# Editing an antibody against an EexN family lipoprotein

The target, an EexN family lipoprotein from Enterobacteriaceae: MKSLKYILMGITVLTAAACNAEPEVKTAEWYMQHHDEVLAKYKECKAAQDNSYGGTGYSDDCKNVLKASNQIKDPDFIKALNKVRLEYAKEILNK

The starting antibody Fv: VH: QVQLQHSGGGLEQPGGSLRISCAASGFAFSKTGMSWVRQAPGKGLQWVSTINGDGSRTHYADSVRGRFTVSRDTSKNMVYLQMNSLRVEDTALYYCVKYVDNLEFWGQGTLVTVSS VL: DIQMTQSPATLSVSPGETVTLSCRASQSVGDELAWYRHKAGQAPMILVSGASRRASGAPARFSGSGYGTEFTLTITSLQSEDFAVYYCLQRNDSPNTFGQGTKVEVK

Folding the sequences together gives this model.
Amino acid sequence: MKSLKYILMGITVLTAAACNAEPEVKTAEWYMQHHDEVLAKYKECKAAQDNSYGGTGYSDDCKNVLKASNQIKDPDFIKALNKVRLEYAKEILNK
Amino acid sequence: QVQLQHSGGGLEQPGGSLRISCAASGFAFSKTGMSWVRQAPGKGLQWVSTINGDGSRTHYADSVRGRFTVSRDTSKNMVYLQMNSLRVEDTALYYCVKYVDNLEFWGQGTLVTVSS
Amino acid sequence: DIQMTQSPATLSVSPGETVTLSCRASQSVGDELAWYRHKAGQAPMILVSGASRRASGAPARFSGSGYGTEFTLTITSLQSEDFAVYYCLQRNDSPNTFGQGTKVEVK
Repeated sequence: MKSLKYILMGITVLTAAACNAEPEVKTAEWYMQHHDEVLAKYKECKAAQDNSYGGTGYSDDCKNVLKASNQIKDPDFIKALNKVRLEYAKEILNK
Repeated sequence: QVQLQHSGGGLEQPGGSLRISCAASGFAFSKTGMSWVRQAPGKGLQWVSTINGDGSRTHYADSVRGRFTVSRDTSKNMVYLQMNSLRVEDTALYYCVKYVDNLEFWGQGTLVTVSS
Repeated sequence: DIQMTQSPATLSVSPGETVTLSCRASQSVGDELAWYRHKAGQAPMILVSGASRRASGAPARFSGSGYGTEFTLTITSLQSEDFAVYYCLQRNDSPNTFGQGTKVEVK
């Protein structure tokens, strides 16, 4: 019983770990439905964008986060995002 | 407030060199990228170069690659554009530019004239 | 390089009119598109970033839209300071590229 359990667990761990350890690519459409994730990542992604000029130098994940931040129309989200934008602006502009 | 003050500029001959500068204040200079944009007489705007916040990455328009070098001095809050092998078509008003979120700041520009 | 093509090249209009300016990219730039107003003798002013996000300090009469390769800027109730040249800029790829500009002039 232990050897069969370890064989099954070993096979499952190898296949499951490889498949489950690789993060799913999150699209802008995914972020449109996950507002808290956009709010949580906004400063990091905006800083990466501001540290470059153009589409090079920051990740596709951040491009999708920032795209969603522009397209979400929920008033509660917009209010929360504006607070995050203000915090970010203070950090960059020394306010 | 954010301020971008230009210095340098002037008249040079083709093949000459010139360094223009932009002094930045009022933001976290080392965390943010800076760009140079130019406008030749009677022409539209052209992006020239970008340097990232710590200076580790630079980007250039094809027309200036290999001739121009963008650099920064964080201790002096300065961004520089070293222009070598100048050509008549480099004649332009040169702006330094910084953006933060949905804000963008432009200096007043400095004129570089390249003529025989 | 991504070519940005603006239309029309020149637009002659009266104050108070609503105008729409177009910008087309040679390949997709997503939403990495900005609009600028450039009045003679002044530095350019950003109006819109992210294709549709009005820049801080830009008048409410400006609005942008678009994604991918086709973008528009709409100016409602055109004011005297709006007679200027307008540029789009893609920020998706290096080198970043401006369109050639649309001149908006008084009829």

Heavy and light chain residues carry the prefixes H: and L:, and target residues have none. Numbering is sequential along each chain.

The site spans helical stretches within Tyr42–Gln71 and Arg85–Leu93, plus the Tyr53–Tyr58 loop. Initially, both chains surround Tyr53, CDR-H1 lies against Ile92 and Leu93, and CDR-H3 reaches Lys46 and Arg85.

Every structure and outcome here comes from computational prediction, not experiment. Each trial edits the best design so far, the parent, and is compared with it.

## Trial 1

L:Leu89 in CDR-L3 grazes Tyr53. What does L:L89Q do?

Result: Predicted affinity is about the same, and the parent stays. Glutamine makes no lasting contact, suggesting the original touch contributes little.

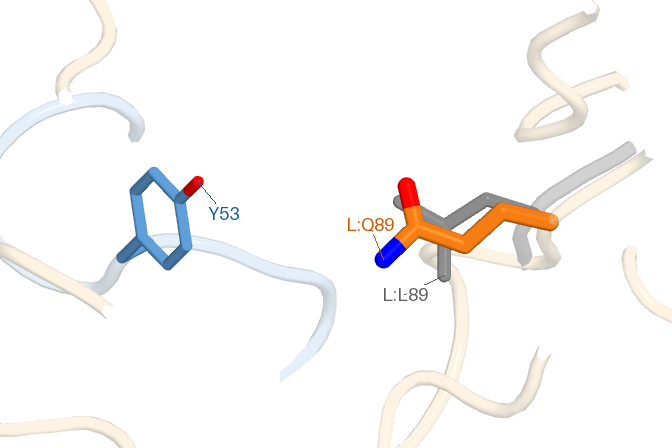
L:L89Q near Tyr53, with the old side chain gray, the new one orange and target residues blue. Only one of the repeated predictions is pictured each time, with dashes for its possible hydrogen bonds; the discussion ignores those that don't recur across predictions.

## Trial 2

In CDR-H1, H:Gly26 brushes Leu93 and Asn94, while H:Lys31 rests on Ile92. How do H:G26K and H:K31Y fare together?

Result: Predicted binding is weaker, so both are dropped. The modelled complex is too uncertain for contacts to explain why.

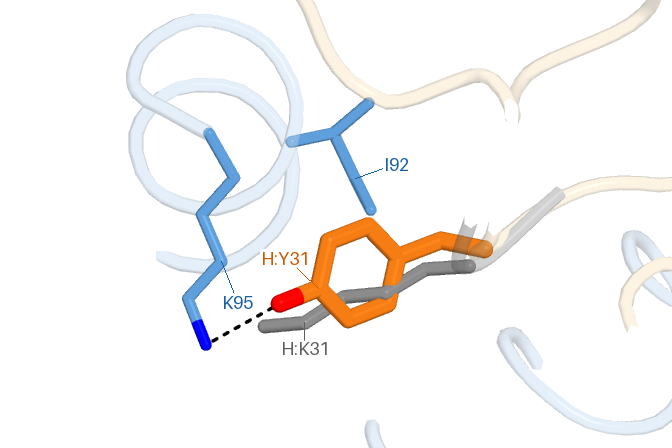
H:K31Y with Ile92 and Lys95.

## Trial 3

L:Arg53 in CDR-L2 hydrogen-bonds to Asn70 and sits near the like charges of Lys46 and Arg85. What follows from L:R53V?

Result: Predicted affinity holds steady, and arginine stays. Valine still packs against Asn70; reduced repulsion may offset the lost hydrogen bond.

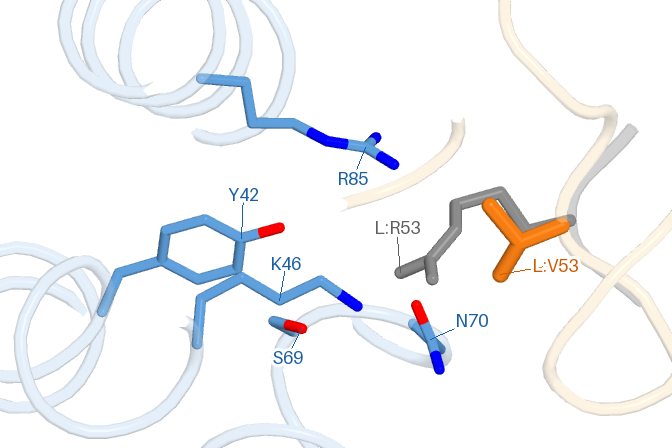
L:R53V among Tyr42, Lys46, Asn70 and Arg85.

## Trial 4

H:Thr32 touches Ile92, and the backbone of H:Gly53 in CDR-H2 hydrogen-bonds to Asn51. What happens with H:T32Y and H:G53F?

Result: The pair is predicted to impair binding and is discarded. No reliable pose emerges, so crowding by either ring is only a guess.

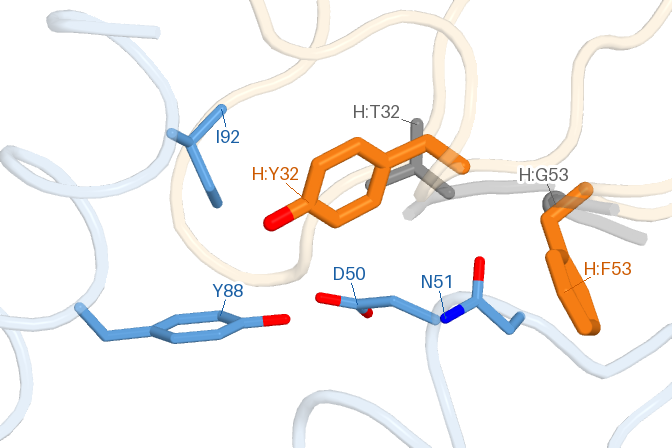
H:T32Y and H:G53F with Asp50, Asn51, Tyr88 and Ile92.

## Trial 5

H:Tyr99 in CDR-H3 packs against Tyr53. How does H:Y99K compare?

Result: Predicted affinity is much higher, making this the new parent. Lysine forms a salt bridge with Asp50 despite nearby Lys46, while H:His59 and L:Ser94 gain contact with Tyr53. The gain could reflect charge pairing, removal of a bulky ring, or both.

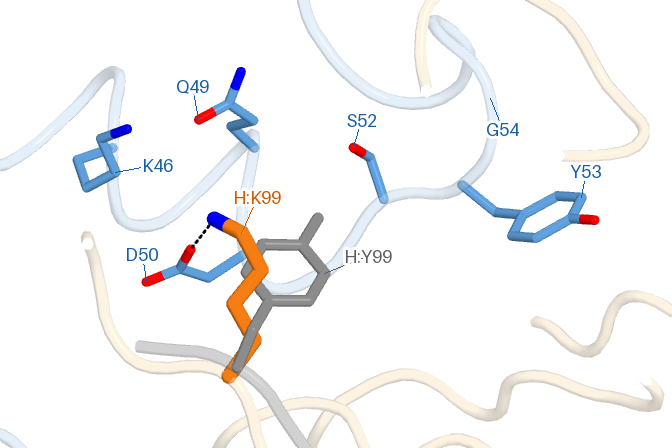
H:Y99K near Lys46, Asp50 and Tyr53.

## Trial 6

H:Leu103 in CDR-H3 barely reaches Leu93, and L:Ser94 in CDR-L3 touches Tyr53. What do H:L103M and L:S94F change?

Result: Predicted binding is stronger, and both carry forward. Flexible methionine settles against Leu93, and phenylalanine covers Gly54. Either added packing contact could be responsible.

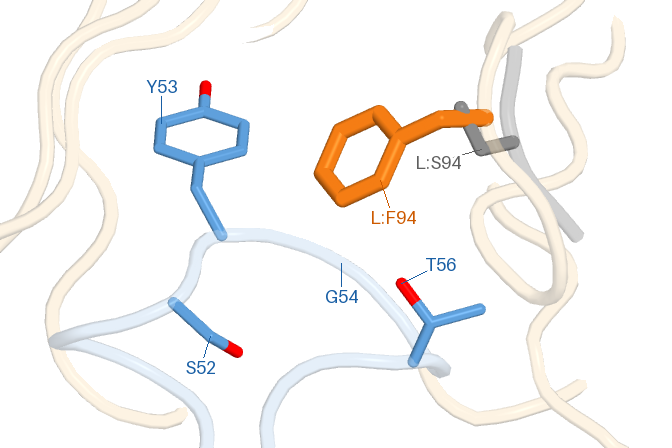
L:S94F beside Ser52, Tyr53, Gly54 and Thr56.

## Trial 7

L:Gly50 and L:Ser52 in CDR-L2 both skim Asn70. What comes of L:G50E with L:S52Q?

Result: The pair is predicted to improve binding greatly and joins the parent. Glutamate forms a salt bridge with Lys46 and hydrogen-bonds to Gln49 and Asn70, although H:Asp101 loses its bridge to Arg85. Glutamine only grazes Asn70 and Gln71. The contacts point toward glutamate, but neither edit is tested alone.

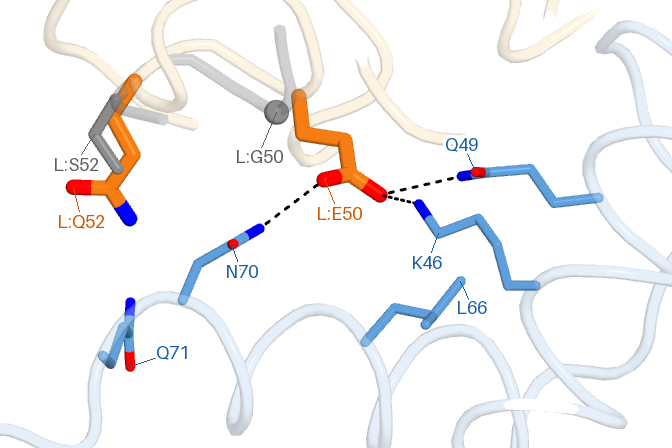
L:G50E and L:S52Q with Lys46, Gln49, Asn70 and Gln71.

## Trial 8

H:Phe105 in CDR-H3 leans on Leu93, while L:Asn92 in CDR-L3 brushes Gly55, Thr56 and Lys63. Do H:F105N and L:N92L shift the outcome?

Result: Predicted affinity barely moves, and neither is kept. Asparagine loses the Leu93 contact, while leucine makes a backbone hydrogen bond with Thr56. The effects may be small or may cancel.

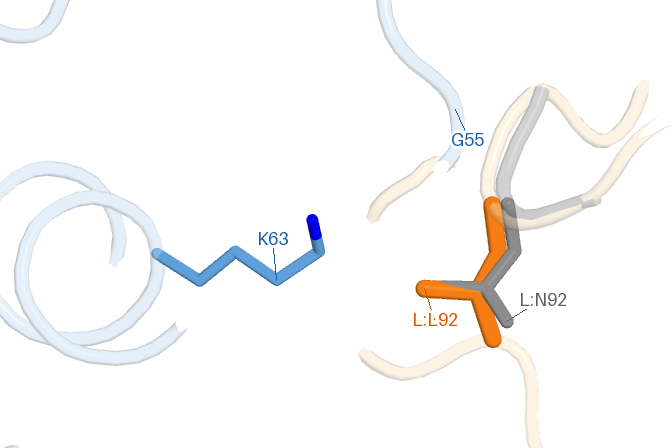
L:N92L near Gly55 and Lys63.

## Trial 9

H:Gly53 bonds to Asn51 through its backbone. L:Arg91 in CDR-L3 packs against Tyr53 and bonds backbone to backbone with Gly55. What about H:G53S and L:R91L?

Result: Predicted binding is similar, so the parent stands. Serine still bonds to Asn51, and leucine preserves both of arginine's interactions, which apparently need no positive charge.

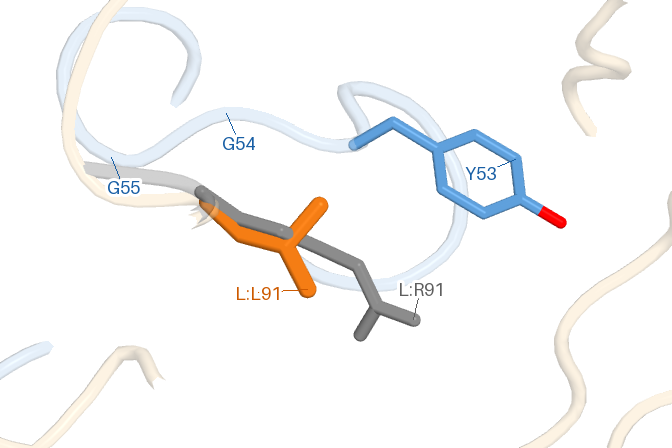
L:R91L beside Tyr53, Gly54 and Gly55.

## Trial 10

H:Gly33 in CDR-H1 makes backbone hydrogen bonds with Asp50 and Asn51. What is the effect of H:G33K?

Result: Predicted affinity is lower, and glycine stays. Lysine packs against both residues and bonds to the Ser52 backbone, but H:Asn52 and H:Gly53 lose interactions with Asn51. The long side chain may displace its neighbours.

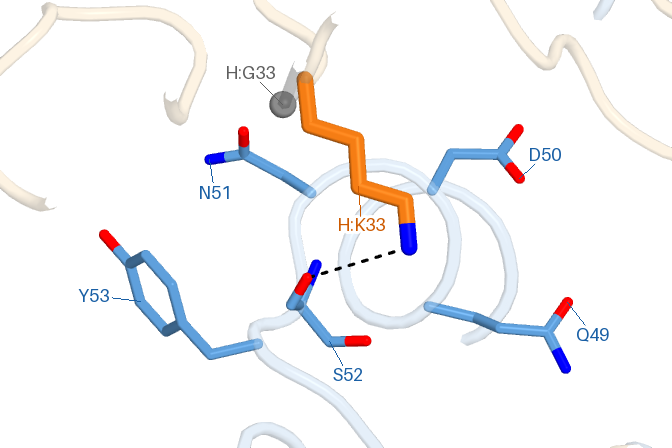
H:G33K with Asp50, Asn51 and Ser52.

## Trial 11

H:Lys99 pairs with Asp50 and touches Gln49 and Tyr53. L:Glu50 pairs with Lys46 and bonds to Gln49 and Asn70. Where do H:K99F and L:E50G lead?

Result: Predicted binding is far weaker, and both are rejected. Phenylalanine touches only Tyr53, and glycine scarcely reaches Asn70. Losing these polar interactions, restoring a ring at H:99, or both could explain the drop.

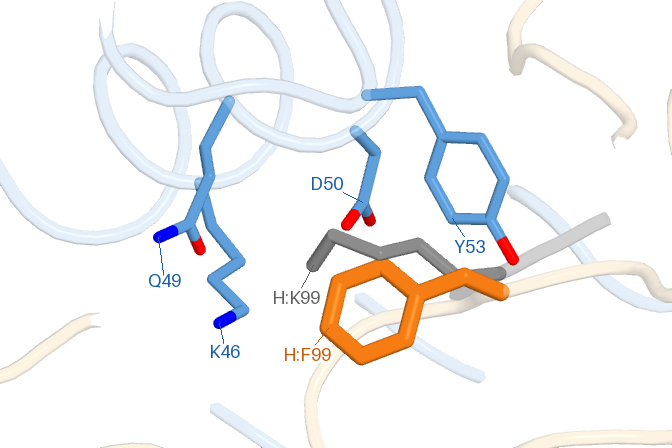
H:K99F near Lys46, Gln49, Asp50 and Tyr53.

## Trial 12

L:Asp93 in CDR-L3 lightly touches Gly55. Does L:D93E make a difference?

Result: Predicted affinity is essentially unchanged, and aspartate remains. Glutamate finds no stable partner, as might be expected at the interface's edge.

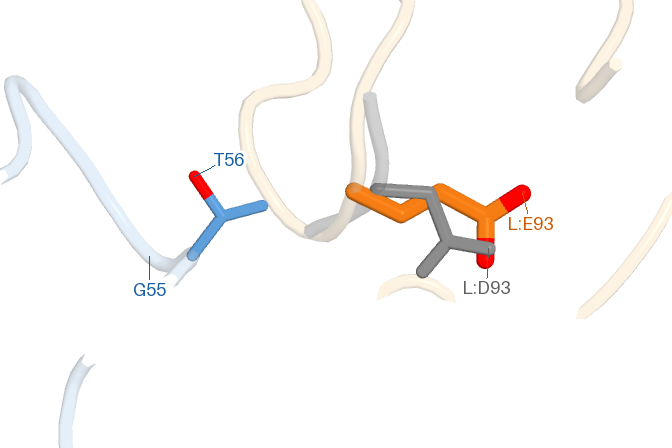
L:D93E near Gly55 and Thr56.

## Trial 13

H:Gly26 skims Ile92 and Leu93. L:Arg53, still near Lys46, now bonds to Tyr42 and packs against Arg85. How do H:G26Y and L:R53F perform?

Result: They are predicted to impair binding and are dropped. Tyrosine gains little contact, while phenylalanine rests on Asn70 without the Tyr42 bond. Both unfavorable pairs involving H:26 remove glycine, hinting that its flexibility matters, though no trial isolates it.

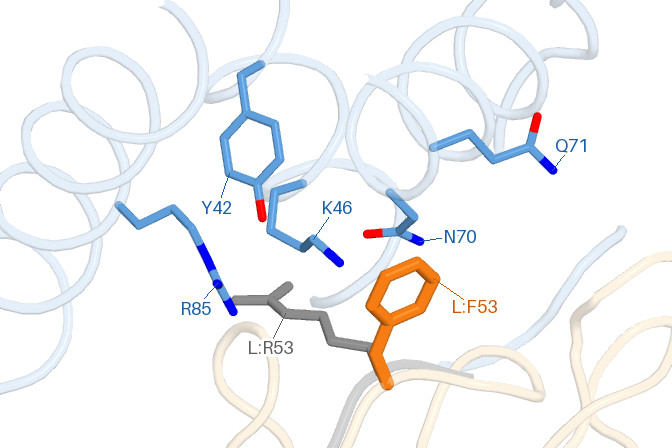
L:R53F among Tyr42, Lys46, Asn70 and Arg85.

## Trial 14

H:Thr32 now brushes Asp50, Asn51 and Ile92, while H:Lys99 holds its salt bridge to Asp50. What do H:T32I and H:K99S bring?

Result: Predicted binding is comparable, and the parent is retained. Isoleucine packs against Ile92, serine touches Tyr53, and L:Glu32 gains a salt bridge with Lys63. These may compensate for the lost Asp50 bridge, or avoiding a ring at H:99 may matter more than charge.

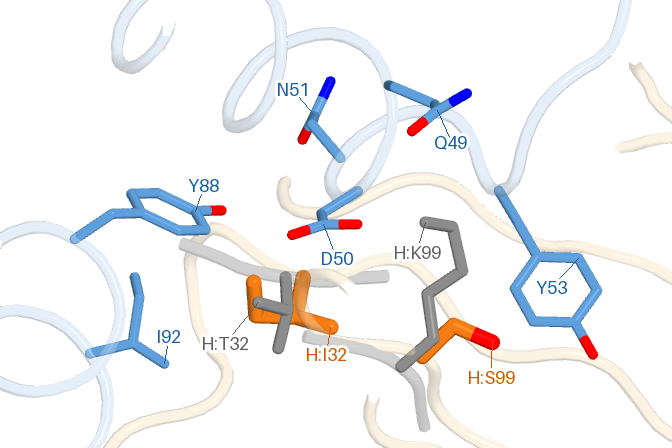
H:K99S and H:T32I with Asp50, Asn51, Tyr53 and Ile92.

## Trial 15

H:Gly53 bonds to Asn51, and L:Phe94 covers Gly54. What results from H:G53N with L:F94Y?

Result: Predicted affinity is higher, and both enter the parent. Asparagine packs against Asn51. Tyrosine lies along Gly54–Gly57 and hydrogen-bonds to the backbone of Ser52 and Gly54. A ring bearing a hydroxyl plausibly suits this exposed backbone, though either edit may contribute.

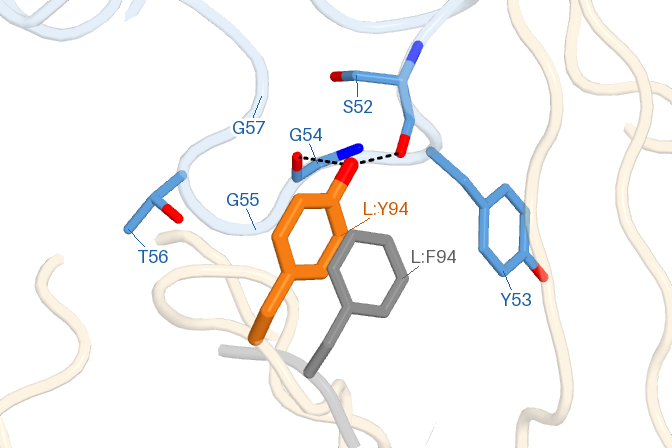
L:F94Y along the Ser52–Gly57 stretch.

## Trial 16

H:Asp101 in CDR-H3 forms a salt bridge with Lys46, bonds to Tyr42 and touches Tyr88. How does H:D101L fare?

Result: Predicted affinity stays about level, and aspartate is kept. Leucine packs against Lys46, Arg85 and Tyr88 and retains the backbone bond to Asp50. Packing, plus a new bond from H:Asn102 to Arg85, may replace the lost polar contacts.

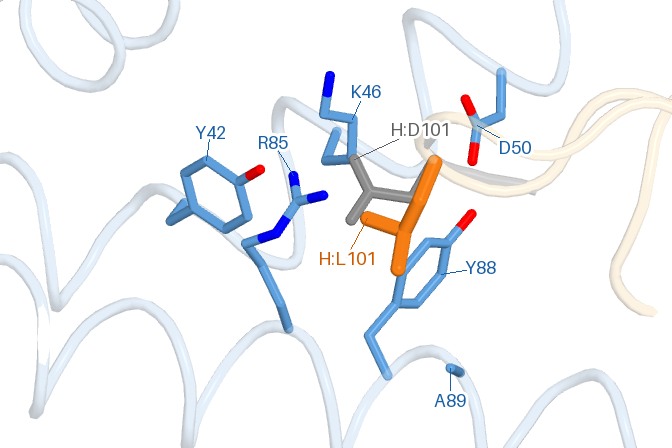
H:D101L among Tyr42, Lys46, Arg85 and Tyr88.

## Trial 17

L:Asp31 in CDR-L1 hydrogen-bonds to Asn70, and L:Asp93 grazes Gly55 and Thr56. What happens with L:D31N and L:D93E?

Result: Predicted binding changes little, and neither carries forward. Asparagine loses the bond and glutamate remains peripheral, while framework L:Tyr67 engages Lys67. Neither aspartate appears essential.

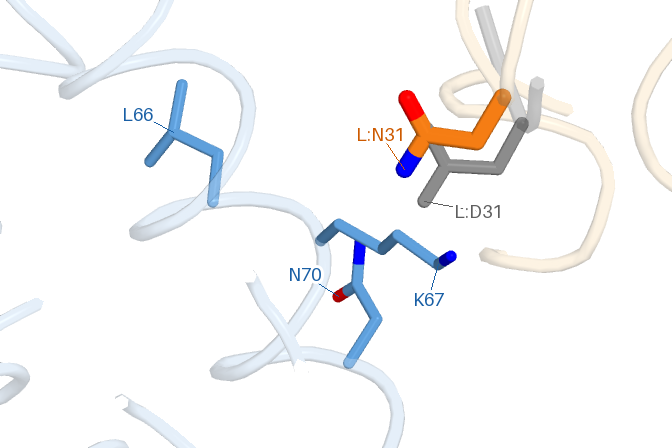
L:D31N near Leu66, Lys67 and Asn70.

## Trial 18

L:Asp31 still bonds to Asn70. What does L:D31Q do?

Result: Predicted affinity is much the same, so the parent stays. The longer glutamine keeps that bond, reaches the Leu66 backbone and packs against Lys67. These contacts do not explain the lack of gain.

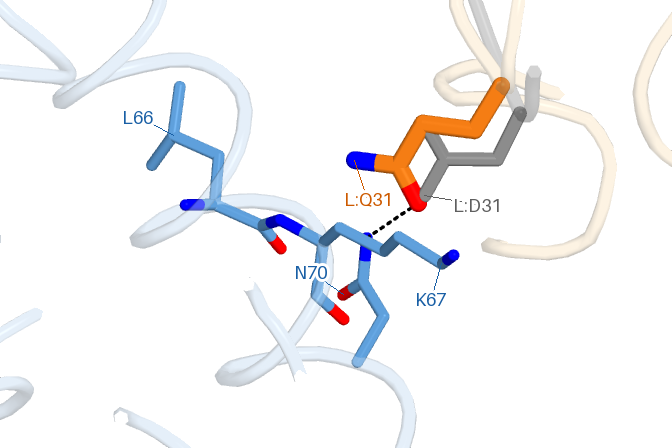
L:D31Q with Leu66, Lys67 and Asn70.

## What the target wants

The best design comes from trial 15 and differs from the start by H:G53N, H:Y99K, H:L103M, L:G50E, L:S52Q and L:S94Y. Its predicted binding is far stronger, and its interface is modelled with confidence.

Its sequence: VH: QVQLQHSGGGLEQPGGSLRISCAASGFAFSKTGMSWVRQAPGKGLQWVSTINNDGSRTHYADSVRGRFTVSRDTSKNMVYLQMNSLRVEDTALYYCVKKVDNMEFWGQGTLVTVSS VL: DIQMTQSPATLSVSPGETVTLSCRASQSVGDELAWYRHKAGQAPMILVSEAQRRASGAPARFSGSGYGTEFTLTITSLQSEDFAVYYCLQRNDYPNTFGQGTKVEVK

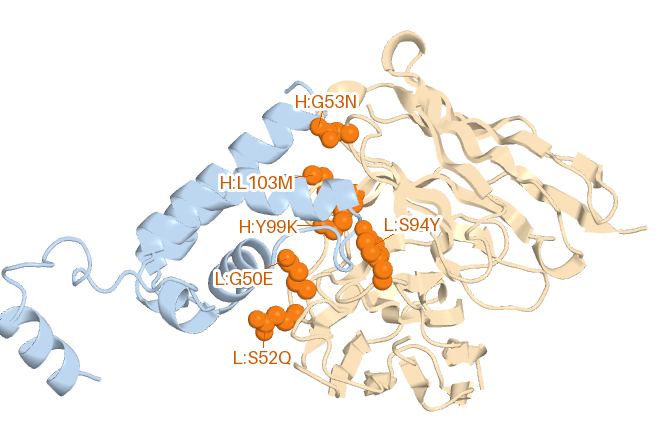
The whole final complex, with the target pale blue, the binder pale orange and side chains that differ from the start as orange spheres.

The predictions favor enclosing Tyr53 between both chains, with tyrosine at L:94 along the adjoining loop. Ile92 and Leu93 take nonpolar packing from H:Phe27, H:Ala28, H:Val100 and H:Met103.

On the polar helix, they favor glutamate at L:50 facing Lys46, and lysine at H:99 facing Asp50. Only the lysine's gain is isolated, and serine is tolerated there alongside H:T32I. Asn51 accepts glycine, serine or asparagine at H:53, while H:101 tolerates aspartate or leucine. Edits at L:31, L:89 and L:93 offer no predicted advantage.

The predictions discourage aromatic rings at H:99 and lysine at H:33. With less certainty, because those edits came in pairs, they also discourage large residues at H:26 and rings at H:31, H:32, H:53 and L:53.